User: What chemical problem does this site pose? The target is a DUF4424 domain-containing protein from an unclassified Mesorhizobium, and the binder is a 63-residue minibinder.

Target sequence: MRLRIMALALVALTGRVLASQVQGVEECRNITSDPERLACYDAIPTSGGEKAPVQLAKSFYNVLARDTYRGINAPRIELHVAFANSTDKPVKALSVLIRIRDAFGDDVLVTEAKMDIDIEPHTQSSATPYFYWEDNEFDPGSAYRRILNPVSSKTAQTDVTVKKILYRDGSVDSY

Starting binder: MKFILKKREEIDDLEIDFFEDDEDGTLIEIFRISDDDPNNADLIAIFRFDKDGNLIDAELGRL

A model of the two together, with the target as the first chain:
């Protein structure tokens, strides 16, 4: 039990714990500056890249029946969106990931979409723009049919994540 | 359509956003303030005025 047994147990436990946990944390720990060290810990990824500096500010749904006098030729669901631009650069377009979950948190729609949208620096767009899905009565698996119940019952959990930003100067950032 | 946010006012639990476009007039969006979920805003109303100040469209939030 003496020194030999304790040494073997310490090496085994120390080796597993240090090797598996310390790789990212140890690098952060060596940063002298407190603000930079905190930023390092916050940057340890749990998923993808950094958050975009253009973020969803507001969204709401409209559920519309067919109304040919208003140019609505099939039932549709509109997701209206407004974005806040926290950059110094005017925005010209966005690419987003739309994730809609039901009340149980299960995905009912995950899709990418693009929107032409002008957003001046350090301000918010209006919520006039929207994404939409039209009903197709011959396609029960359509996006319209999948989201109709969660949207209509106001139980949908909606996330719109900005994936790409096209700025007016032509540059593109990805997230 | 390039509505630019010019003014935001908060009155009680409402947020009132005023947008302008040089050619398309004024847009007013009214929301109930929520600190929990920006992805599910409570739209109260949207009003649109032409550049002469006439009300040309109104949309009420779902009840």

Model: The binder has to cover a mixed surface of strands and loops, where polar groups need partners and nonpolar ones favor burial. One target strand presents Lys58, Ser59 and Phe60, putting a charge close to an aromatic ring. Another stretch, Gln124 to Thr128, offers mostly small or polar side chains. All structures and binding outcomes here are computational predictions, not measured results.

User: What does the substitution L27Y do?

Model: Leu27, on the binder's third strand, only grazes target Ser126 and Thr128. The mutant is less likely to bind, by the model. Tyrosine rests against Ser126 and hydrogen-bonds to Thr128, while binder Phe3 also reaches Ser126. These added contacts do not explain the decline.

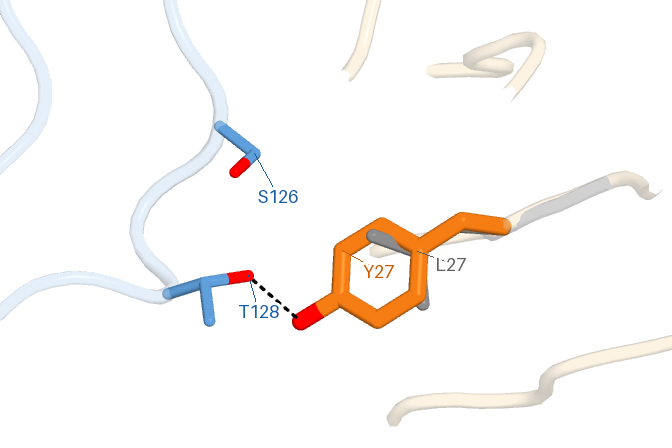
L27Y near target Ser126 and Thr128, with the old binder laid onto the new pose, the old side chain gray, the new one orange and target residues blue. Each close-up shows one of several predicted models, with close polar atoms joined by dashes; only those that persist from model to model count as bonds in the text.

User: And A41H?

Model: Ala41, in a binder loop, touches target Lys58 and makes a backbone-to-backbone hydrogen bond with Ser59. The calculation disfavors histidine. It still meets Lys58, but the backbone bond is gone, perhaps because the ring holds the two chains apart.

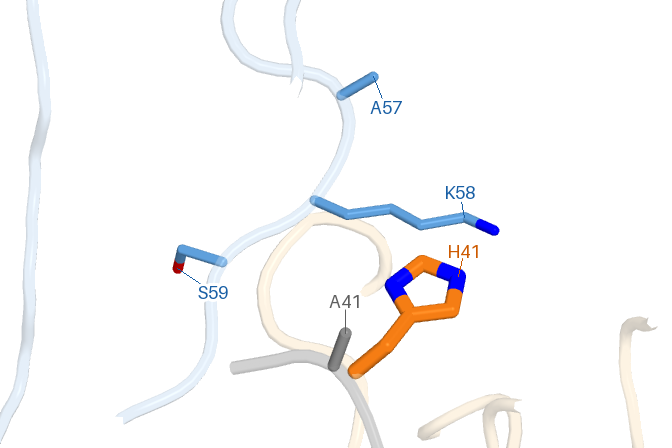
A41H beside target Ala57, Lys58 and Ser59.

User: What about reversing a charge with E29K?

Model: Glu29, on the binder's third strand, lies against target Ser126 and Ala127 and hydrogen-bonds to the Ala127 backbone. The modelled interface deteriorates. The binder adopts a different pose, with Lys29 forming a salt bridge to target Glu78. Lysine cannot accept a hydrogen bond as glutamate does, which may undo the original placement.

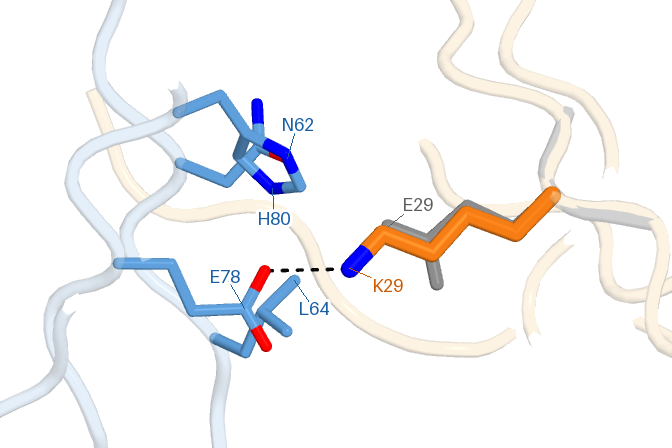
E29K with target Asn62, Leu64, Glu78 and His80, the old binder laid onto the new pose.

User: How does L43T fare?

Model: Leu43, on the binder's fourth strand, sits against target Phe60. This mutant is disfavored by the calculation. Threonine keeps that contact, and others appear elsewhere, including a salt bridge from binder Lys2 to target Glu120. A smaller, more polar side chain probably covers the aromatic ring less well.

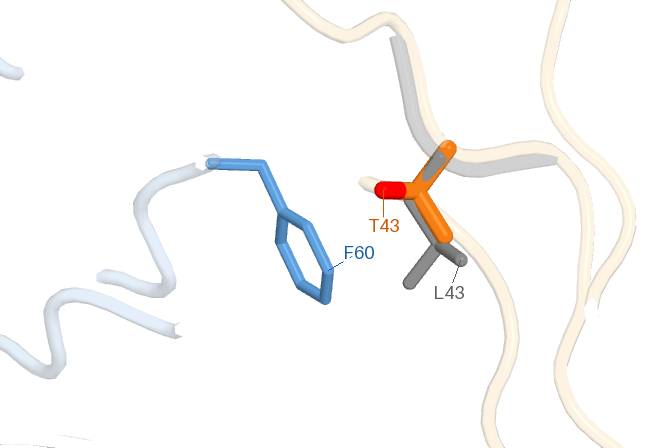
L43T next to target Phe60.

User: What happens with A41V?

Model: The parent is still the starting design, with Ala41 touching target Lys58 and backbone-bonded to Ser59. The modelled interface improves, and this mutant becomes the parent. Valine keeps both interactions and also reaches Phe60. Binder Asn39 shifts from target Leu56 to Ala57, and binder Leu27 settles against Thr128. A compact branched side chain seems to add nonpolar contact without disturbing the backbone pairing at position 41.

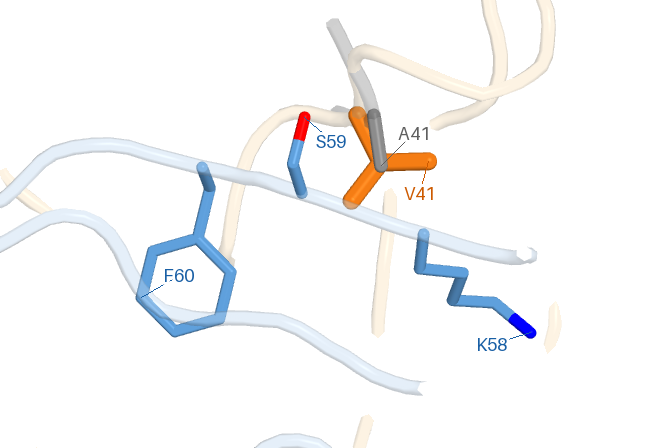
A41V with target Lys58, Ser59 and Phe60.

User: And F19Q, on that parent?

Model: Phe19, on the binder's second strand, lies over target Ser125 and Ser126. By the model, the mutant is much less likely to bind. Glutamine still touches Ser126 and hydrogen-bonds to the backbone of both serines, and the binder gains contacts elsewhere. The flat ring probably buries this patch in a way that hydrogen bonds from a flexible side chain cannot replace.

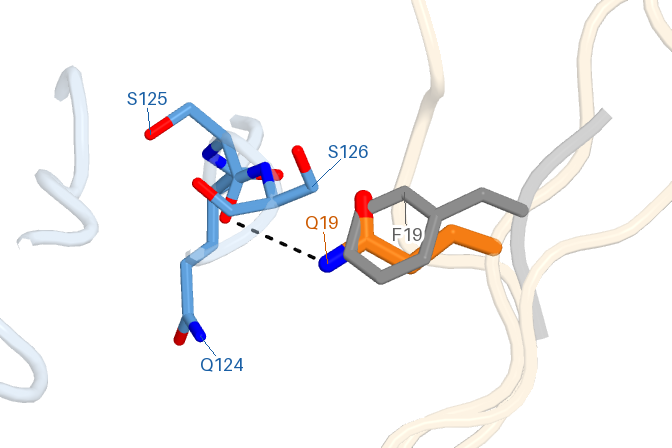
F19Q with target Gln124, Ser125 and Ser126.

User: What does E29K do with Val41 in place?

Model: Binder Glu29 still contacts target Ser126 and bonds to the Ala127 backbone. The calculation strongly disfavors the substitution. This time the model cannot place the binder reliably, so there are no new contacts to interpret. Loss of the hydrogen-bond acceptor is again a plausible cause.

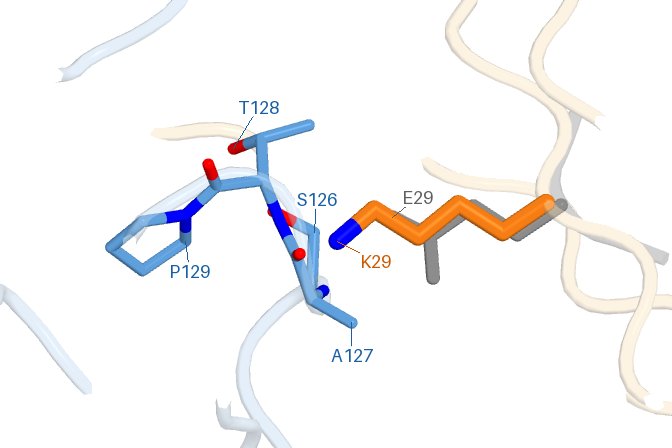
E29K laid onto the parent's pose, with target Ser126, Ala127, Thr128 and Pro129.

User: How about I33Y?

Model: Ile33, in a binder loop, just brushes target Lys58. The modelled interface gets worse. Tyrosine finds no consistent contact with the target, so its extra bulk appears to add nothing, though the contacts leave the penalty largely unexplained.

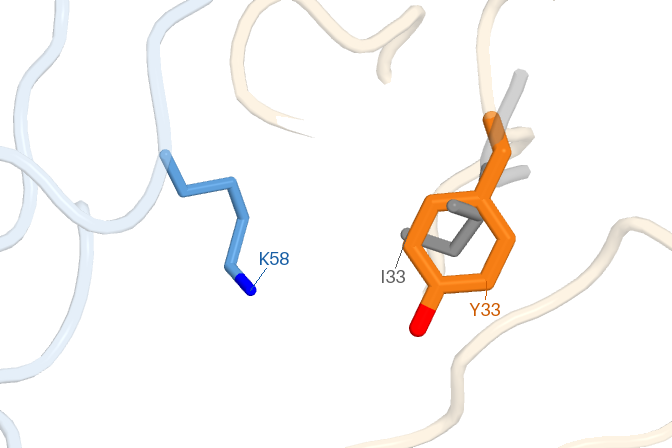
I33Y near target Lys58.

User: And N40Y?

Model: Binder loop residue Asn40 makes glancing contact with target Ser59, Phe60 and Ala156. The mutant is about as likely to bind as the parent, by the model, and is not carried forward. Tyrosine lies more fully against Ser59 and Phe60, so the position seems to have room for a ring without benefiting from it.

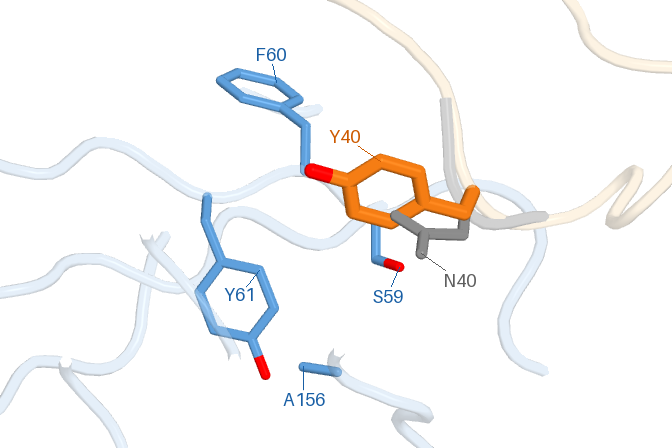
N40Y with target Ser59, Phe60, Tyr61 and Ala156.

User: What comes of E29M?

Model: It replaces the binder carboxylate that lies by target Ser126 and bonds to the Ala127 backbone. The modelled interface deteriorates sharply, and no dependable pose emerges. Methionine is neutral and similar in length to glutamate, which suggests that lysine's positive charge is not the whole problem.

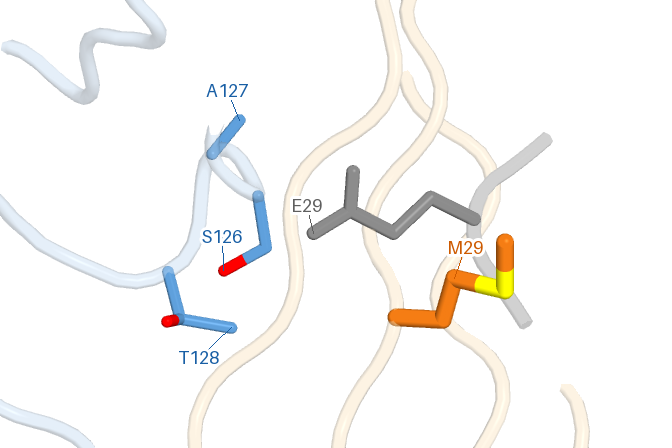
E29M laid onto the parent's pose, with target Ser126, Ala127 and Thr128.

User: What about V41Q?

Model: Binder Val41 touches target Lys58 and Phe60 and pairs its backbone with Ser59. Glutamine is disfavored by the calculation. It keeps only the Lys58 contact, and binder Asn39 also loses its backbone-to-backbone pairing with Ser59, although its backbone still bonds to that residue. Histidine and glutamine both lose the backbone bond at position 41 that alanine and valine keep, suggesting that the site needs a compact side chain.

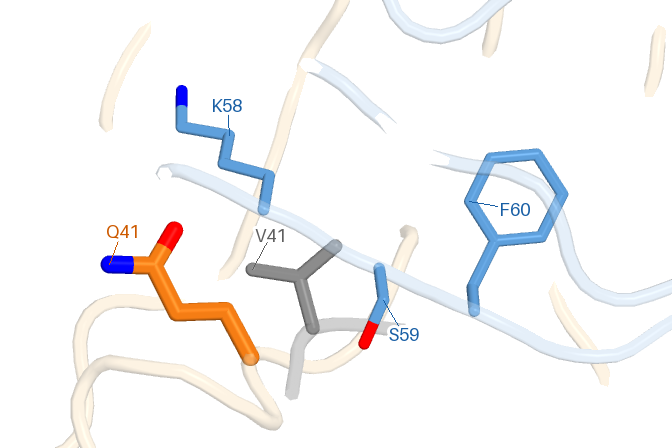
V41Q with target Lys58, Ser59 and Phe60.

User: And N39V, in the same loop?

Model: Binder Asn39 touches target Ala57 and shares a backbone hydrogen bond with Ser59. The calculation favors this mutant, which becomes the parent and carries both valines. Val39 keeps the backbone bond and spreads its contact across Leu56, Ala57 and Lys58. Binder Asp17 loses its salt bridge to Lys58, but the broader nonpolar contact probably outweighs that.

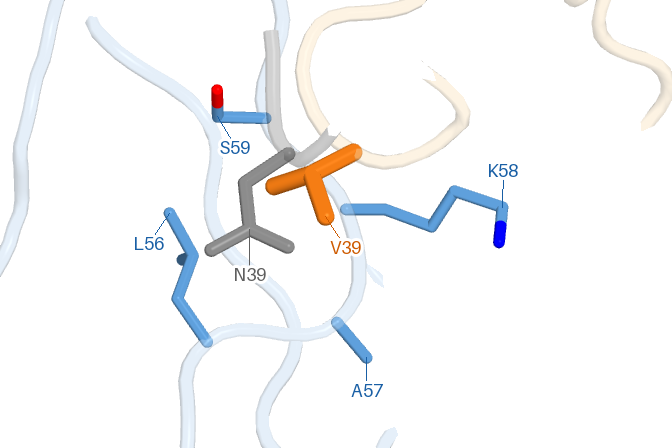
N39V with target Leu56, Ala57, Lys58 and Ser59.

User: How does R8W turn out?

Model: Arg8, on the binder's first strand, hydrogen-bonds to target Gln124 and sits near the like charge of Lys58. The mutant is far less likely to bind, by the model. Tryptophan makes no lasting target contact, and the pose shifts. Binder Glu15 and Asp17 gain salt bridges to target Arg4 and Lys58 respectively, while binder Lys2 loses its bridge to Glu120. The Gln124 bond may matter more than relieving the repulsion.

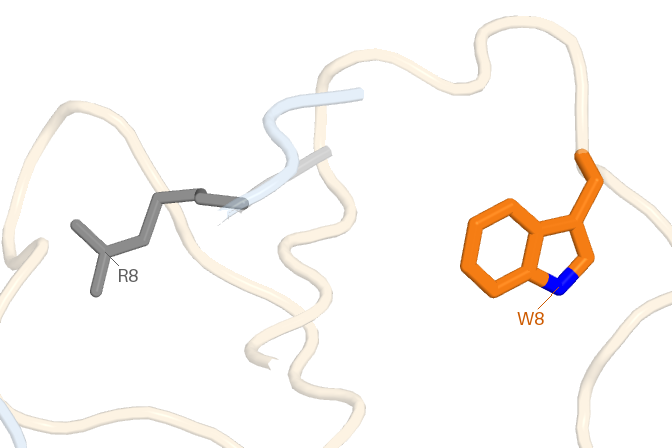
R8W with the old binder laid onto the new pose and no target residue near enough to draw.

User: What does E29W do?

Model: Here a large ring replaces the binder glutamate that meets target Ser126 and bonds to the Ala127 backbone. The calculation disfavors it heavily and yields no trustworthy pose. Tryptophan probably cannot stand in as an acceptor, and its bulk may add crowding.

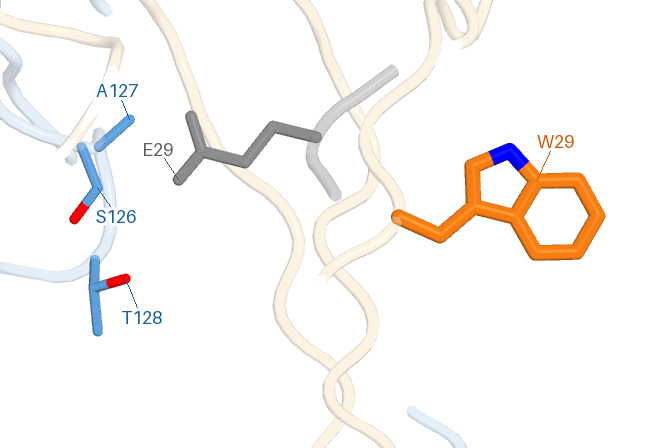
E29W laid onto the parent's pose, with target Ser126, Ala127 and Thr128.

User: And L5T?

Model: Leu5, on the binder's first strand, lightly touches target Thr123 and Gln124. The modelled interface deteriorates greatly. Threonine gains a hydrogen bond to the Gln124 backbone, so the contacts do not account for the result. Leucine may help shield this edge or support the binder's own fold.

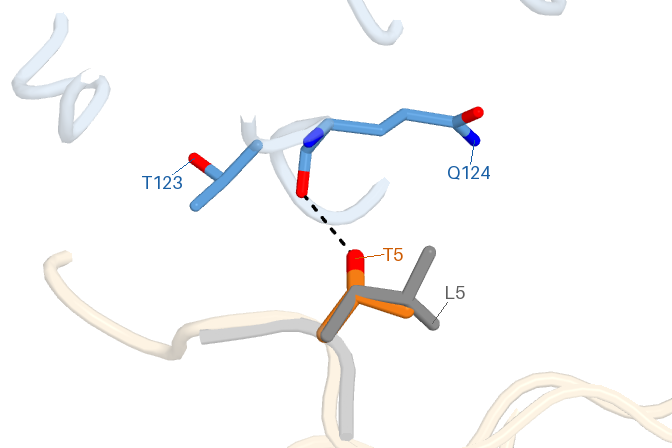
L5T with target Thr123 and Gln124.

User: What about E29L?

Model: Leucine takes the place of binder Glu29, against target Ser126 and the Ala127 backbone. The model finds this mutant much less likely to bind, and its placement is uncertain. Lysine, methionine, tryptophan and leucine differ in shape and charge, but all lack the carboxylate. The simplest inference is that its bond to the target backbone anchors the pose.

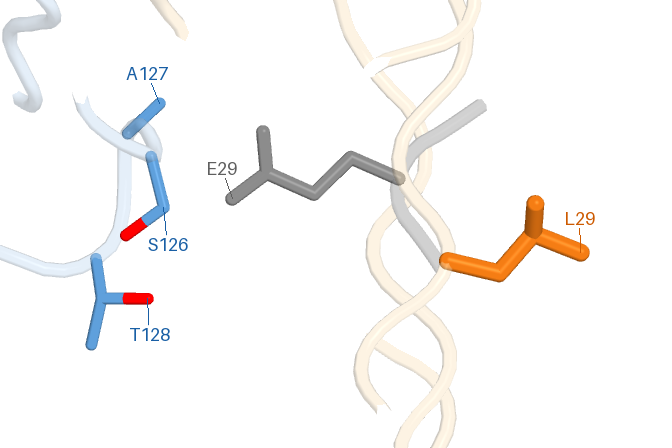
E29L laid onto the parent's pose, with target Ser126, Ala127 and Thr128.

User: How does I46E fare?

Model: Ile46, on the binder's fourth strand, only skims target Phe60 in this parent. The substitution is favored by the calculation and is kept. Glutamate merely grazes Thr128, so its own contacts do not explain the gain. Elsewhere, binder Leu5 settles against target Gln124, the binder's Pro38 backbone bonds to Lys58, and binder Glu59 trades a hydrogen bond to Asn62 for a salt bridge to Arg70. The benefit may come indirectly from these adjustments.

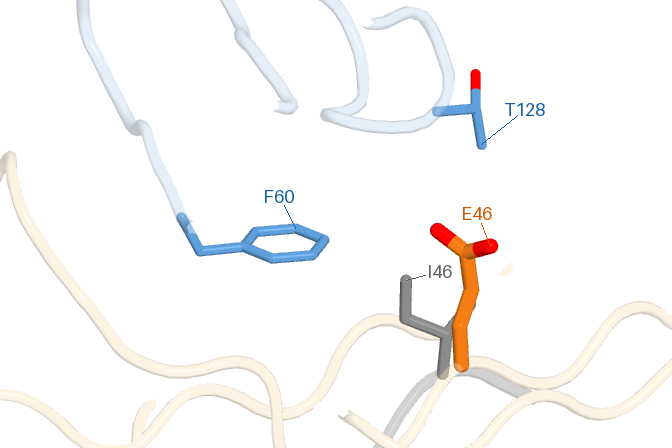
I46E with target Phe60 and Thr128.

User: Which design comes out best overall?

Model: It is the one combining A41V, N39V and I46E. By the model, it is far more likely to bind than the starting design, and its interface is predicted with confidence.

Final binder: MKFILKKREEIDDLEIDFFEDDEDGTLIEIFRISDDDPVNVDLIAEFRFDKDGNLIDAELGRL

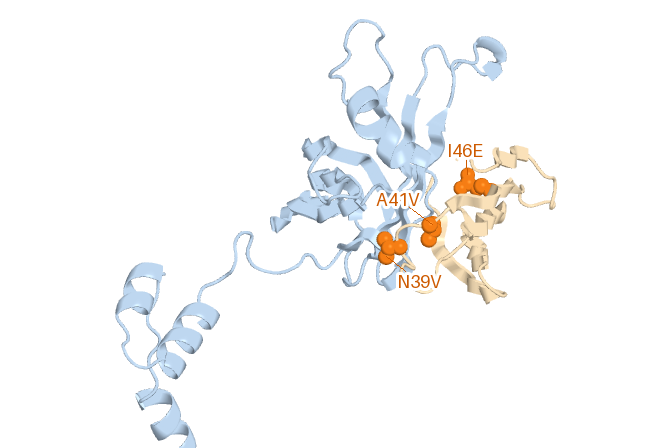
The final complex, with the target pale blue, the binder pale orange and the side chains that differ from the start shown as orange spheres.

User: So what does this target want from a binder?

Model: The predictions favor a loop that pairs its backbone with target Ser59, with compact nonpolar valines at binder positions 39 and 41 lying along the Leu56 to Lys58 stretch. Around that loop, binder Phe31 and Leu43 cover target Phe60, and binder Glu15 pairs with target Lys58. Position 46 does better as glutamate than isoleucine, for no clear direct reason.

Along the target's Gln124 to Ala127 stretch, the predictions favor keeping binder Glu29 for its bond to the backbone, the Phe19 ring over the serines, and Arg8 and Leu5 beside Gln124.

They argue against larger polar side chains at binder position 41, losing the carboxylate at 29, and swapping the nonpolar residues at 5, 19 or 43 for polar ones. Added aromatic bulk brings no predicted gain at 8, 27, 33 or 40, and a new hydrogen bond does not by itself make a better modelled interface.